Sequential Mutation of an Antibody Fv Against the Endoribonuclease Cas2

Target, CRISPR-associated endoribonuclease Cas2 from Chloroflexota: MNRKRFRHVITYDIPSDKRRTRIARALEGHGERVQYSVFECQLTRKQFDALWKELGELLEPQEDSLRAYRLCPACAGWAKTLGQAVLIKEVPQVFIA

Starting antibody Fv, VH and VL, each chain numbered sequentially as shown: VH: QVQLQESGPGLVAPSQSLSITCTVSGFSLSSNELNWVRQPPGKGLEWLGMIDSRGSPVYNSALKSRLSISKDNSKSQVFLKMNSLHTDDTARYYCARPWSGFAGYWGQGTTLTVSS VL: DIVLTQSPASLSASVGETVTITCRASGNVRRKLAWYQQKQGKSPQLLVYYASFLADGVPSRFSGSGSGTQYSLKINSLQPDDFGSYYCQHHGVDSATFGGGTKLEIK

Structure prediction before any mutation:
Amino acid sequence: MNRKRFRHVITYDIPSDKRRTRIARALEGHGERVQYSVFECQLTRKQFDALWKELGELLEPQEDSLRAYRLCPACAGWAKTLGQAVLIKEVPQVFIA
Amino acid sequence: QVQLQESGPGLVAPSQSLSITCTVSGFSLSSNELNWVRQPPGKGLEWLGMIDSRGSPVYNSALKSRLSISKDNSKSQVFLKMNSLHTDDTARYYCARPWSGFAGYWGQGTTLTVSS
Amino acid sequence: DIVLTQSPASLSASVGETVTITCRASGNVRRKLAWYQQKQGKSPQLLVYYASFLADGVPSRFSGSGSGTQYSLKINSLQPDDFGSYYCQHHGVDSATFGGGTKLEIK
């Protein structure tokens, strides 16, 4: 149950250039930037909780806003794109024996 | 399928400059960061720096004055440049992409020898 | 400016034994620490991320633990394929650093 990956849409509004850059870079480690302030991440519950804690440590609560939406598989299947947008693909990490 | 492949000159003289290219496939450099790591023969791993999805680089502070990382998104290539080479720069050079906050995808690396 | 000190630098152990490798950070890395395995002549492979999460496909005999400045990698029931080098890594937002490595030799 906690090992199933779900698509998460994570978006932010951060006035500080320095904090915005640092939060964006943290998100790039876990997913793909799909728009200027929007990331899509394929995450388990444990992975999301760890990422969310990291983002909270970088955030200034009085100035910054951060949102995450976890998509169920059915809702993720309705994703639509126009223009330069591309749908995120799940790429499994596999340990090589 | 994520793939990374490094290519470089193999042998370079001291005081000259290095240019190594990482060619990627299976993901977009406009959406993803890329990292550089090196390993001298018989020694450990050393992080050199990264370039983020928007093309802004970050460097290992010990090497910052000699490093330049840039990319060409349309060619799916990232470039590592290093000037004023010493014999100590002899190493295998890797590019790597994050997975879950850490380097989960690695190229096979390319060897640079700095020798007279 | 985080420095990671791994110990031991090398060790030998028999198949079936349990070994523990440690990584000490010069400051609180807040579990932003990973472990890599590197077999001779190969690229590193991610084993453990965020101090204790196993990367996909990593056997459960590997486990990571720790917090703050002290972290460890434990390998239960050592297999012949486990020999090689192990590195810890801290990856901050604007920096990364590796430990000095631990060479594991199987008797």

All structures and effects described here were computed by a structure prediction model, not measured, and may not reflect real binding.

1. The first variant carried VH Phe27Trp, in CDR-H1. Its predicted consequence for complex formation with the target was no real difference, and the working design was kept. VH Phe27 had only grazed target Glu32, and Trp27 made no lasting contact at all. Nearby, VH Asn32 stopped packing against target Glu32 and instead hydrogen-bonded to the backbone of target Glu28 and Gly31. Position 27 probably lies too far out for a larger aromatic ring to matter.

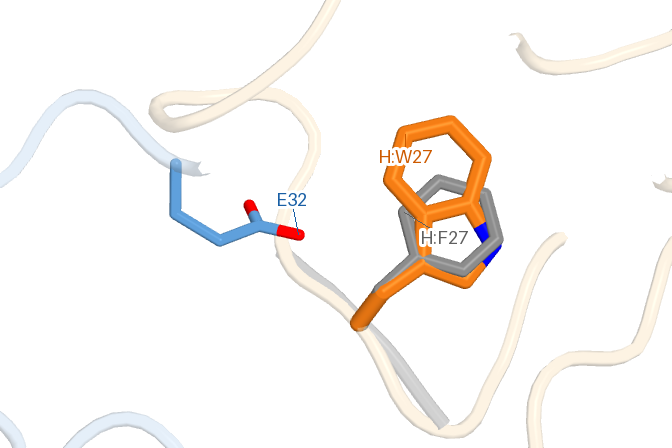
VH Phe27Trp beside target Glu32, with the old side chain in gray, the new one in orange and the target in blue. Only one of the repeated predictions is pictured each time, with dashes for its possible hydrogen bonds; the discussion ignores those that don't recur across predictions.

2. Binding strength for the VH Glu33Phe variant was predicted to be about level with that of the working design, which stayed in place. This CDR-H1 residue faces the target helix containing Arg25 and Glu28. VH Glu33 had packed against target Glu28 despite their like charges. Phe33 removed that clash of charge, packed against target Glu28 and Gly29, and formed a backbone hydrogen bond to Glu28. In exchange, VH Asn32 lost its hydrogen bond to the target Glu32 side chain, which may have offset the benefit.

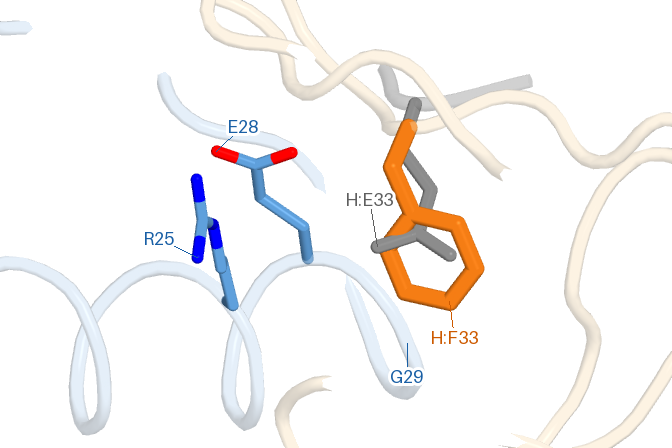
VH Glu33Phe near target Arg25, Glu28 and Gly29.

3. Our calculations indicated that VL Arg30Leu, in CDR-L1, was roughly neutral toward complex formation with the target. The working design did not change. VL Arg30 had formed a salt bridge with target Glu57, on a helix at the edge of the site, whereas Leu30 hardly reached it. VL Lys32 also paired with target Glu57 and kept doing so, which suggests that the second positive charge was largely redundant.

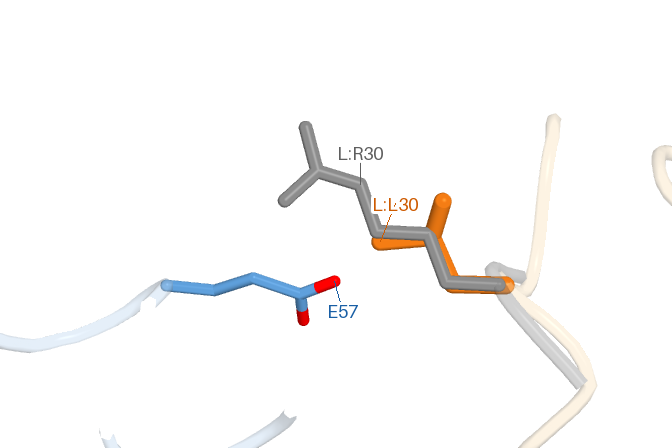
VL Arg30Leu near target Glu57.

4. Binding-wise, the VH Asp52Trp variant was predicted to be severely impaired, and it was set aside. In CDR-H2, VH Asp52 had formed a salt bridge with target Arg25, while also lying near the like-charged Glu28. With Trp52 the model no longer placed the antibody reliably, so there are no new contacts to interpret. The likeliest reason is the loss of the negative charge opposite target Arg25, which an uncharged indole cannot replace.

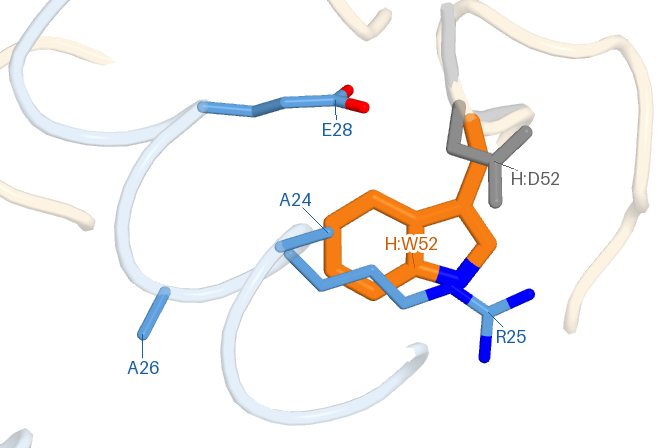
VH Asp52Trp laid onto the working design's pose, near target Ala24, Arg25, Ala26 and Glu28.

5. The next variant combined VH Pro57Leu + VL Tyr50Thr + VL Asp94Lys. The predicted consequence for complex formation was a large loss, and the working design was retained. VH Pro57 had made only slight contact with target Arg25, VL Tyr50 had packed against target Ala50, and VL Asp94 had formed salt bridges with target Arg22 and Arg25. No trustworthy arrangement emerged for the variant. Lys94 would set a positive charge against two arginines, a plausible source of trouble, but the three mutations were not separated.

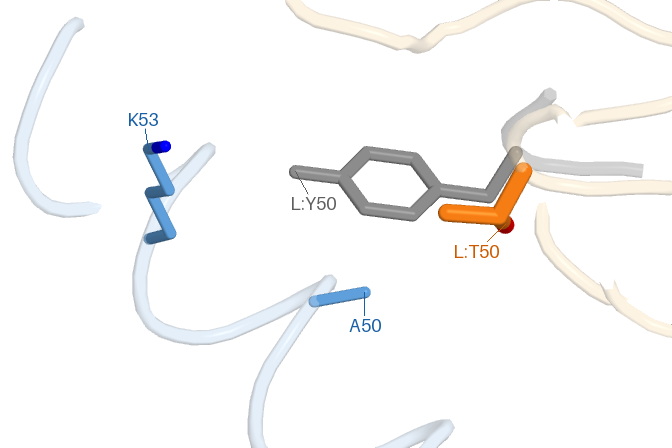
VL Tyr50Thr laid onto the working design's pose, near target Ala50 and Lys53.

6. Binding strength for the VH Ser100Met variant was predicted to be higher than for the working design, and the variant replaced it. In CDR-H3, VH Ser100 had shared backbone hydrogen bonds with target Gly29 and formed another hydrogen bond to target Gln47. Met100 kept the backbone pairing but exchanged the second bond for packing against target His30, Leu43 and Gln47. VL Tyr50 also gained packing and a hydrogen bond with target His30. The gain probably reflects the longer, nonpolar side chain covering more of this surface.

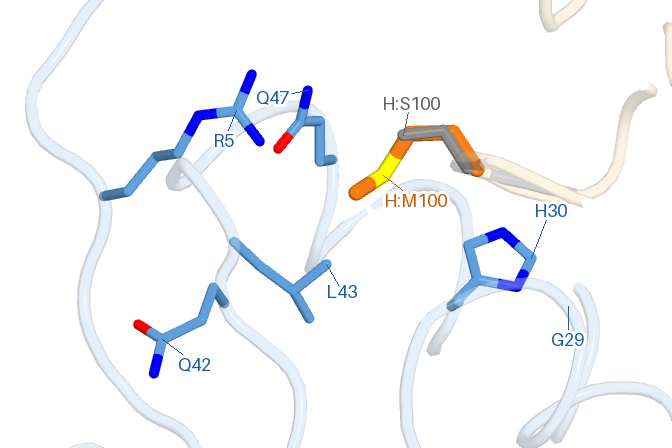
VH Ser100Met near target Arg5, Gly29, His30, Gln42, Leu43 and Gln47.

7. Our calculations indicated that VH Gly104Asn strongly disfavored complex formation with the target, so the Met100 design remained the working one. VH Gly104, in CDR-H3, had made a backbone hydrogen bond to target Gln93, in the loop near the end of the target chain. Asn104 made no lasting contact. Around it, VH Val2 stopped packing against target Val91, VH Trp99 left target Gln93, and VH Tyr105 lost its hydrogen bond to the backbone of Val91. Glycine has no side chain, and there may have been no room for one here.

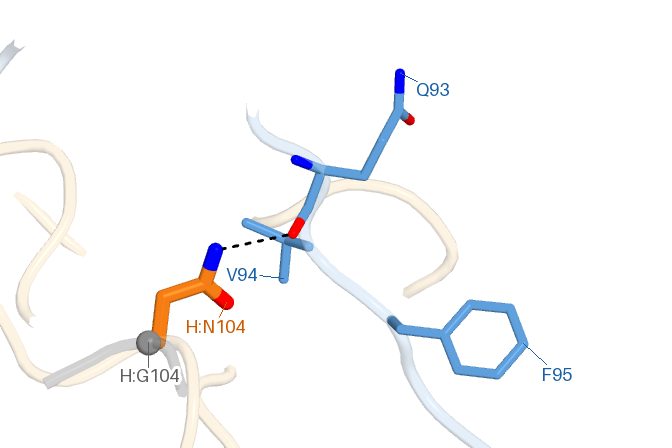
VH Gly104Asn near target Gln93, Val94 and Phe95.

8. Binding-wise, the VH Ser56Asp + VH Gly101Ser + VL Tyr49Thr variant was predicted to be much impaired, and it was not carried forward. VH Ser56 had hydrogen-bonded to target Arg25, but Asp56 only brushed it, despite the opposite charges. VH Ser101 preserved the backbone pairing with target Gly29. VL Tyr49 had both packed against and hydrogen-bonded to target Gln47, and Thr49 did neither. Elsewhere, VL Lys32 lost its salt bridge with target Glu57. The short Thr49 is a reasonable suspect, though the combination leaves the cause open.

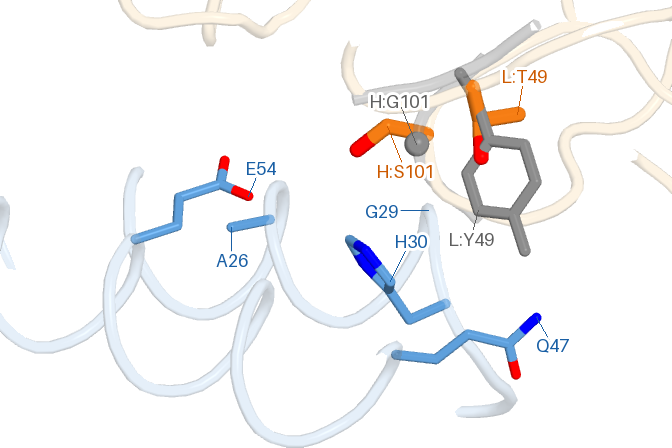
VH Gly101Ser and VL Tyr49Thr near target Ala26, Gly29, His30, Gln47 and Glu54.

9. For VH Ser53Arg, in CDR-H2, the predicted consequence for complex formation was a large loss, and the working design stood. VH Ser53 had been a compact, polar link to the target, with a backbone hydrogen bond to Glu28 and side-chain hydrogen bonds to Glu28 and Arg33. The model gave no dependable placement for the Arg53 variant, so its contacts remain unknown. A long, positively charged side chain close to target Arg33 was probably poorly tolerated, even with the acidic Glu28 nearby.

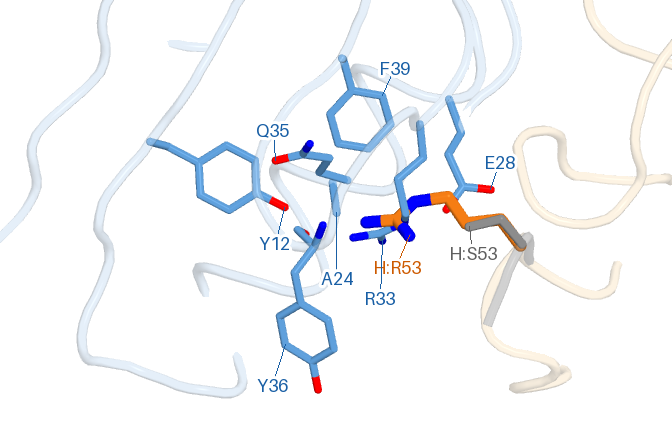
VH Ser53Arg laid onto the working design's pose, near target Tyr12, Ala24, Glu28, Arg33, Gln35, Tyr36 and Phe39.

10. Binding strength for the VH Glu33Met + VL Phe53Met + VL Asp94Glu variant was predicted to be higher than for the working design, and all three mutations were carried forward. VH Met33 packed against target Arg25 and Glu28 while keeping the backbone hydrogen bond to Glu28. VL Met53 still packed against target Lys46 but gave up Ala50. VL Glu94 retained the salt bridges with target Arg22 and Arg25. Relief of the like charges at VH position 33 may have helped, but Phe33 had brought the same relief without a gain in the earlier background, so the credit cannot be assigned.

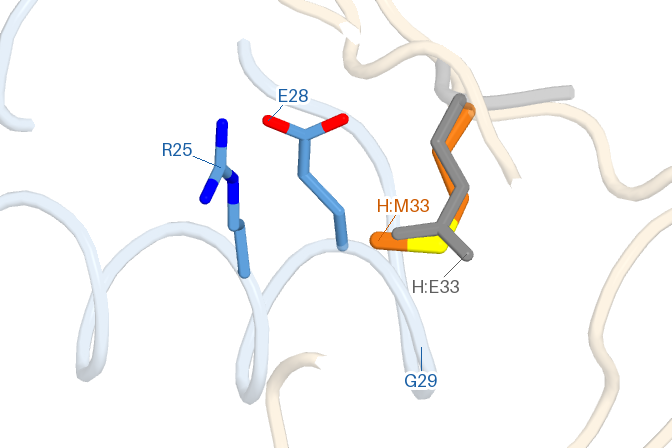
VH Glu33Met near target Arg25, Glu28 and Gly29.

11. Our calculations indicated that VH Asp52Gly + VH Gly101Ser + VH Tyr105Asp strongly disfavored complex formation with the target. The design from the previous paragraph remained the working one. VH Asp52 had packed against target Arg25 and formed a salt bridge with it, and Gly52 barely met it. VH Ser101 kept the backbone bonds to target Gly29 and added a hydrogen bond to His30. VH Tyr105 had lightly touched target Val91, Pro92 and Gln93, and Asp105 lost even that. Removing the charge opposite Arg25 probably contributed, but the variant does not isolate it.

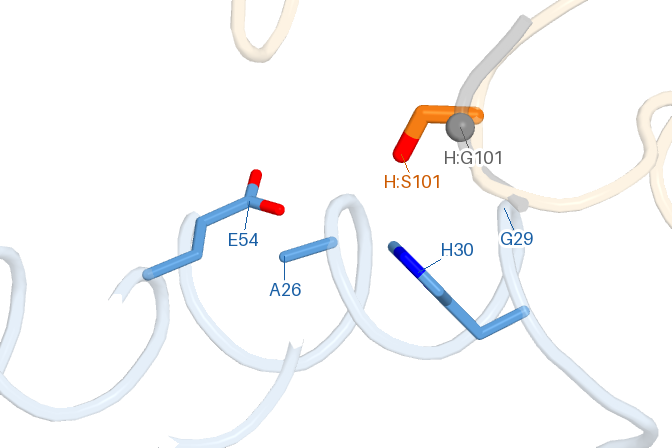
VH Gly101Ser near target Ala26, Gly29, His30 and Glu54.

12. Binding-wise, the VH Ser31Trp + VH Arg97His + VL Asp56Trp variant was predicted to be much impaired, leaving the working design as it was. VH Trp31 spread over target Glu32, Arg33, Val34 and Val86, but lost the side-chain hydrogen bond that Ser31 had made to the backbone of Arg33. VH Arg97 had only grazed target Glu32 and Val91, and His97 lost both. VL Asp56 had packed against target Gln93, while Trp56 just touched Val94. VH Trp99 also let go of Gln93. More contact at position 31 evidently did not compensate, and the cause remains unresolved.

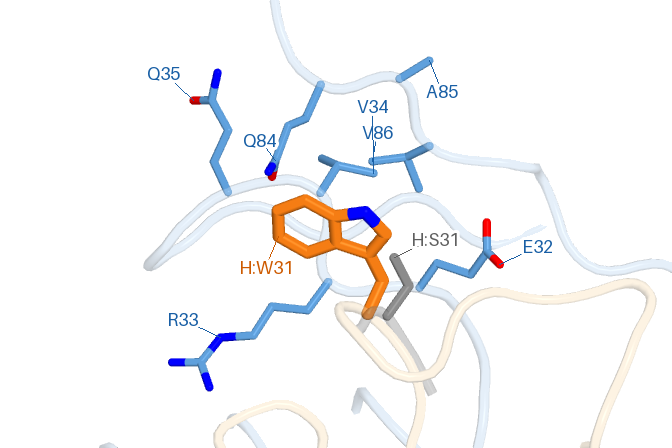
VH Ser31Trp near target Glu32, Arg33, Val34, Gln35, Gln84, Ala85 and Val86.

13. The next variant joined VH Ser30Asp + VH Arg97Asn + VL Arg30Tyr, and the predicted consequence for complex formation was again a large loss. It was discarded. All three original residues had made only marginal contact: VH Ser30 with target Arg33, VH Arg97 with Glu32 and Val91, and VL Arg30 with Glu57. VH Asp30 and Asn97 made no lasting contact, and VL Tyr30 was as marginal as its predecessor. The one clear loss elsewhere was the packing of VH Trp99 against target Gln93. These changes seem too small to account for the size of the effect.

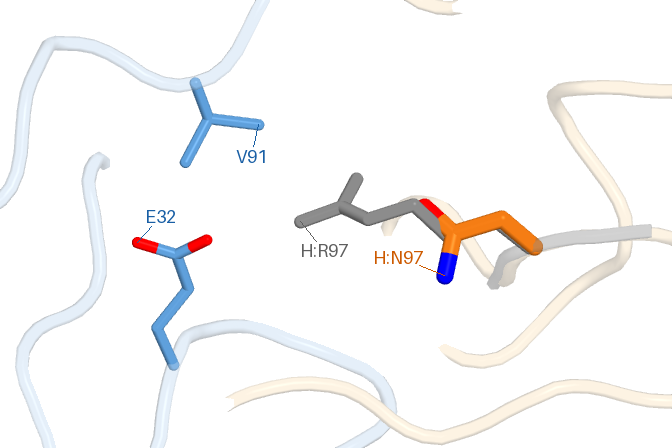
VH Arg97Asn near target Glu32 and Val91.

14. Binding strength for the VH Val58Leu variant was predicted to be about level with that of the working design, so nothing was carried forward. At the end of CDR-H2, VH Val58 had scarcely met target Arg25, whereas the slightly larger Leu58 packed against it. At the same time, VL Glu94 lost its salt bridge with Arg25. The added nonpolar contact and the lost charge pairing may have roughly cancelled.

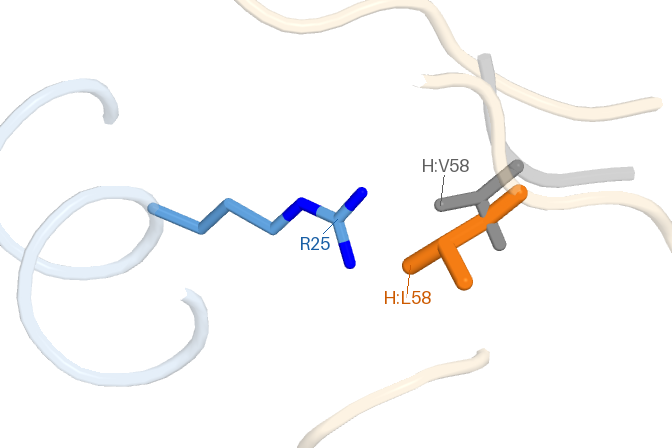
VH Val58Leu near target Arg25.

15. Our calculations indicated that VH Ser31Arg was approximately neutral toward complex formation with the target, and the working design was kept. VH Arg31 formed a salt bridge with target Glu32 and packed against Glu32, Arg33, Val34 and Ile88. It retained the backbone pairing with Arg33 but lost the side-chain hydrogen bond of Ser31 to that residue's backbone. The new charge pairing probably did little more than repay this loss. The result also shows that a large side chain at position 31 need not be harmful in itself.

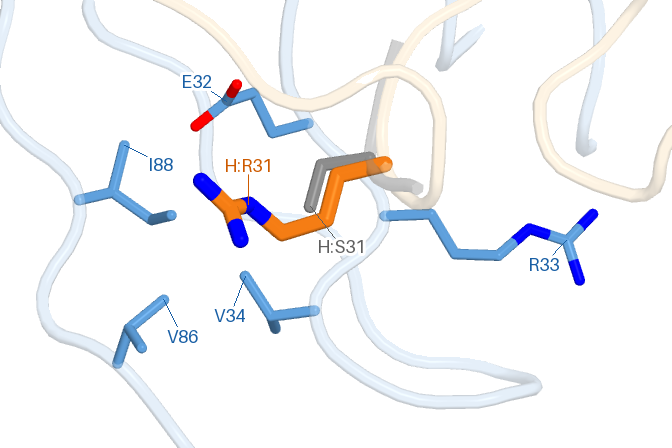
VH Ser31Arg near target Glu32, Arg33, Val34, Val86 and Ile88.

16. Binding-wise, the VH Trp99Leu variant was predicted to be impaired, and it did not displace the working design. This CDR-H3 residue packs against target Gln93, and Leu99 still did so, so the listed contacts do not account for the decline. Leucine is smaller and lacks the aromatic rings of tryptophan, so it may simply have covered less of the surface.

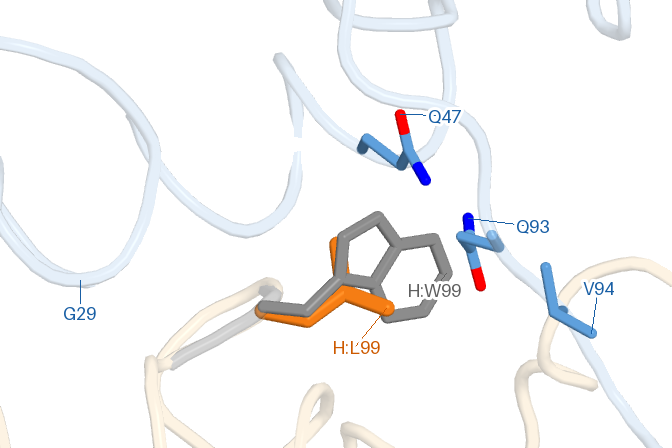
VH Trp99Leu near target Gly29, Gln47, Gln93 and Val94.

The best design overall was therefore the one adopted in paragraph 10, carrying VH Glu33Met + VH Ser100Met + VL Phe53Met + VL Asp94Glu. It was predicted to bind far better than the starting antibody, with a confidently modelled interface.

Final antibody Fv, VH and VL: VH: QVQLQESGPGLVAPSQSLSITCTVSGFSLSSNMLNWVRQPPGKGLEWLGMIDSRGSPVYNSALKSRLSISKDNSKSQVFLKMNSLHTDDTARYYCARPWMGFAGYWGQGTTLTVSS VL: DIVLTQSPASLSASVGETVTITCRASGNVRRKLAWYQQKQGKSPQLLVYYASMLADGVPSRFSGSGSGTQYSLKINSLQPDDFGSYYCQHHGVESATFGGGTKLEIK

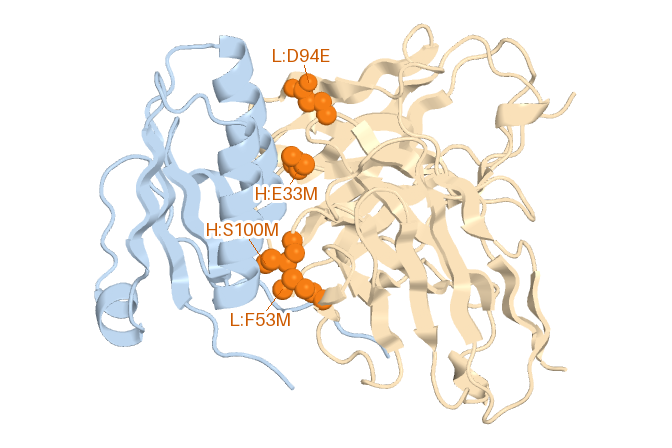
The whole final complex, with the target in pale blue, the antibody in pale orange and the side chains that differ from the start shown as orange spheres.

What this target wants from a binder

The predictions favor acidic side chains facing target Arg22 and Arg25. VH Asp52 was the clearest case, since its replacement by Trp alone was very costly. At VL position 94, Glu appeared in a gain and Lys in a large loss, both alongside other mutations. Next to these arginines, VH position 53 favors a small polar residue such as Ser, and a long basic one is best avoided.

Around target Gly29, backbone pairing from CDR-H3 is worth preserving, with a long nonpolar side chain such as Met at VH position 100 to cover His30, Leu43 and Gln47. VH position 104 favors Gly, and VH position 99 favors Trp against Gln93. Tyr at VL positions 49 and 50 looks useful over target Gln47, His30 and Ala50, though both were replaced only in combinations. VH Arg97 also deserves caution: both variants lacking it fared badly, but neither tested it alone.

VH position 33 accepts nonpolar residues near target Glu28, although the benefit of Met there was never isolated. VH positions 27, 31 and 58 and VL position 30 each tolerated at least one single mutation with little predicted effect, so they offer freedom more than binding strength. New contacts at the edge, even a salt bridge, did not reliably bring a predicted gain.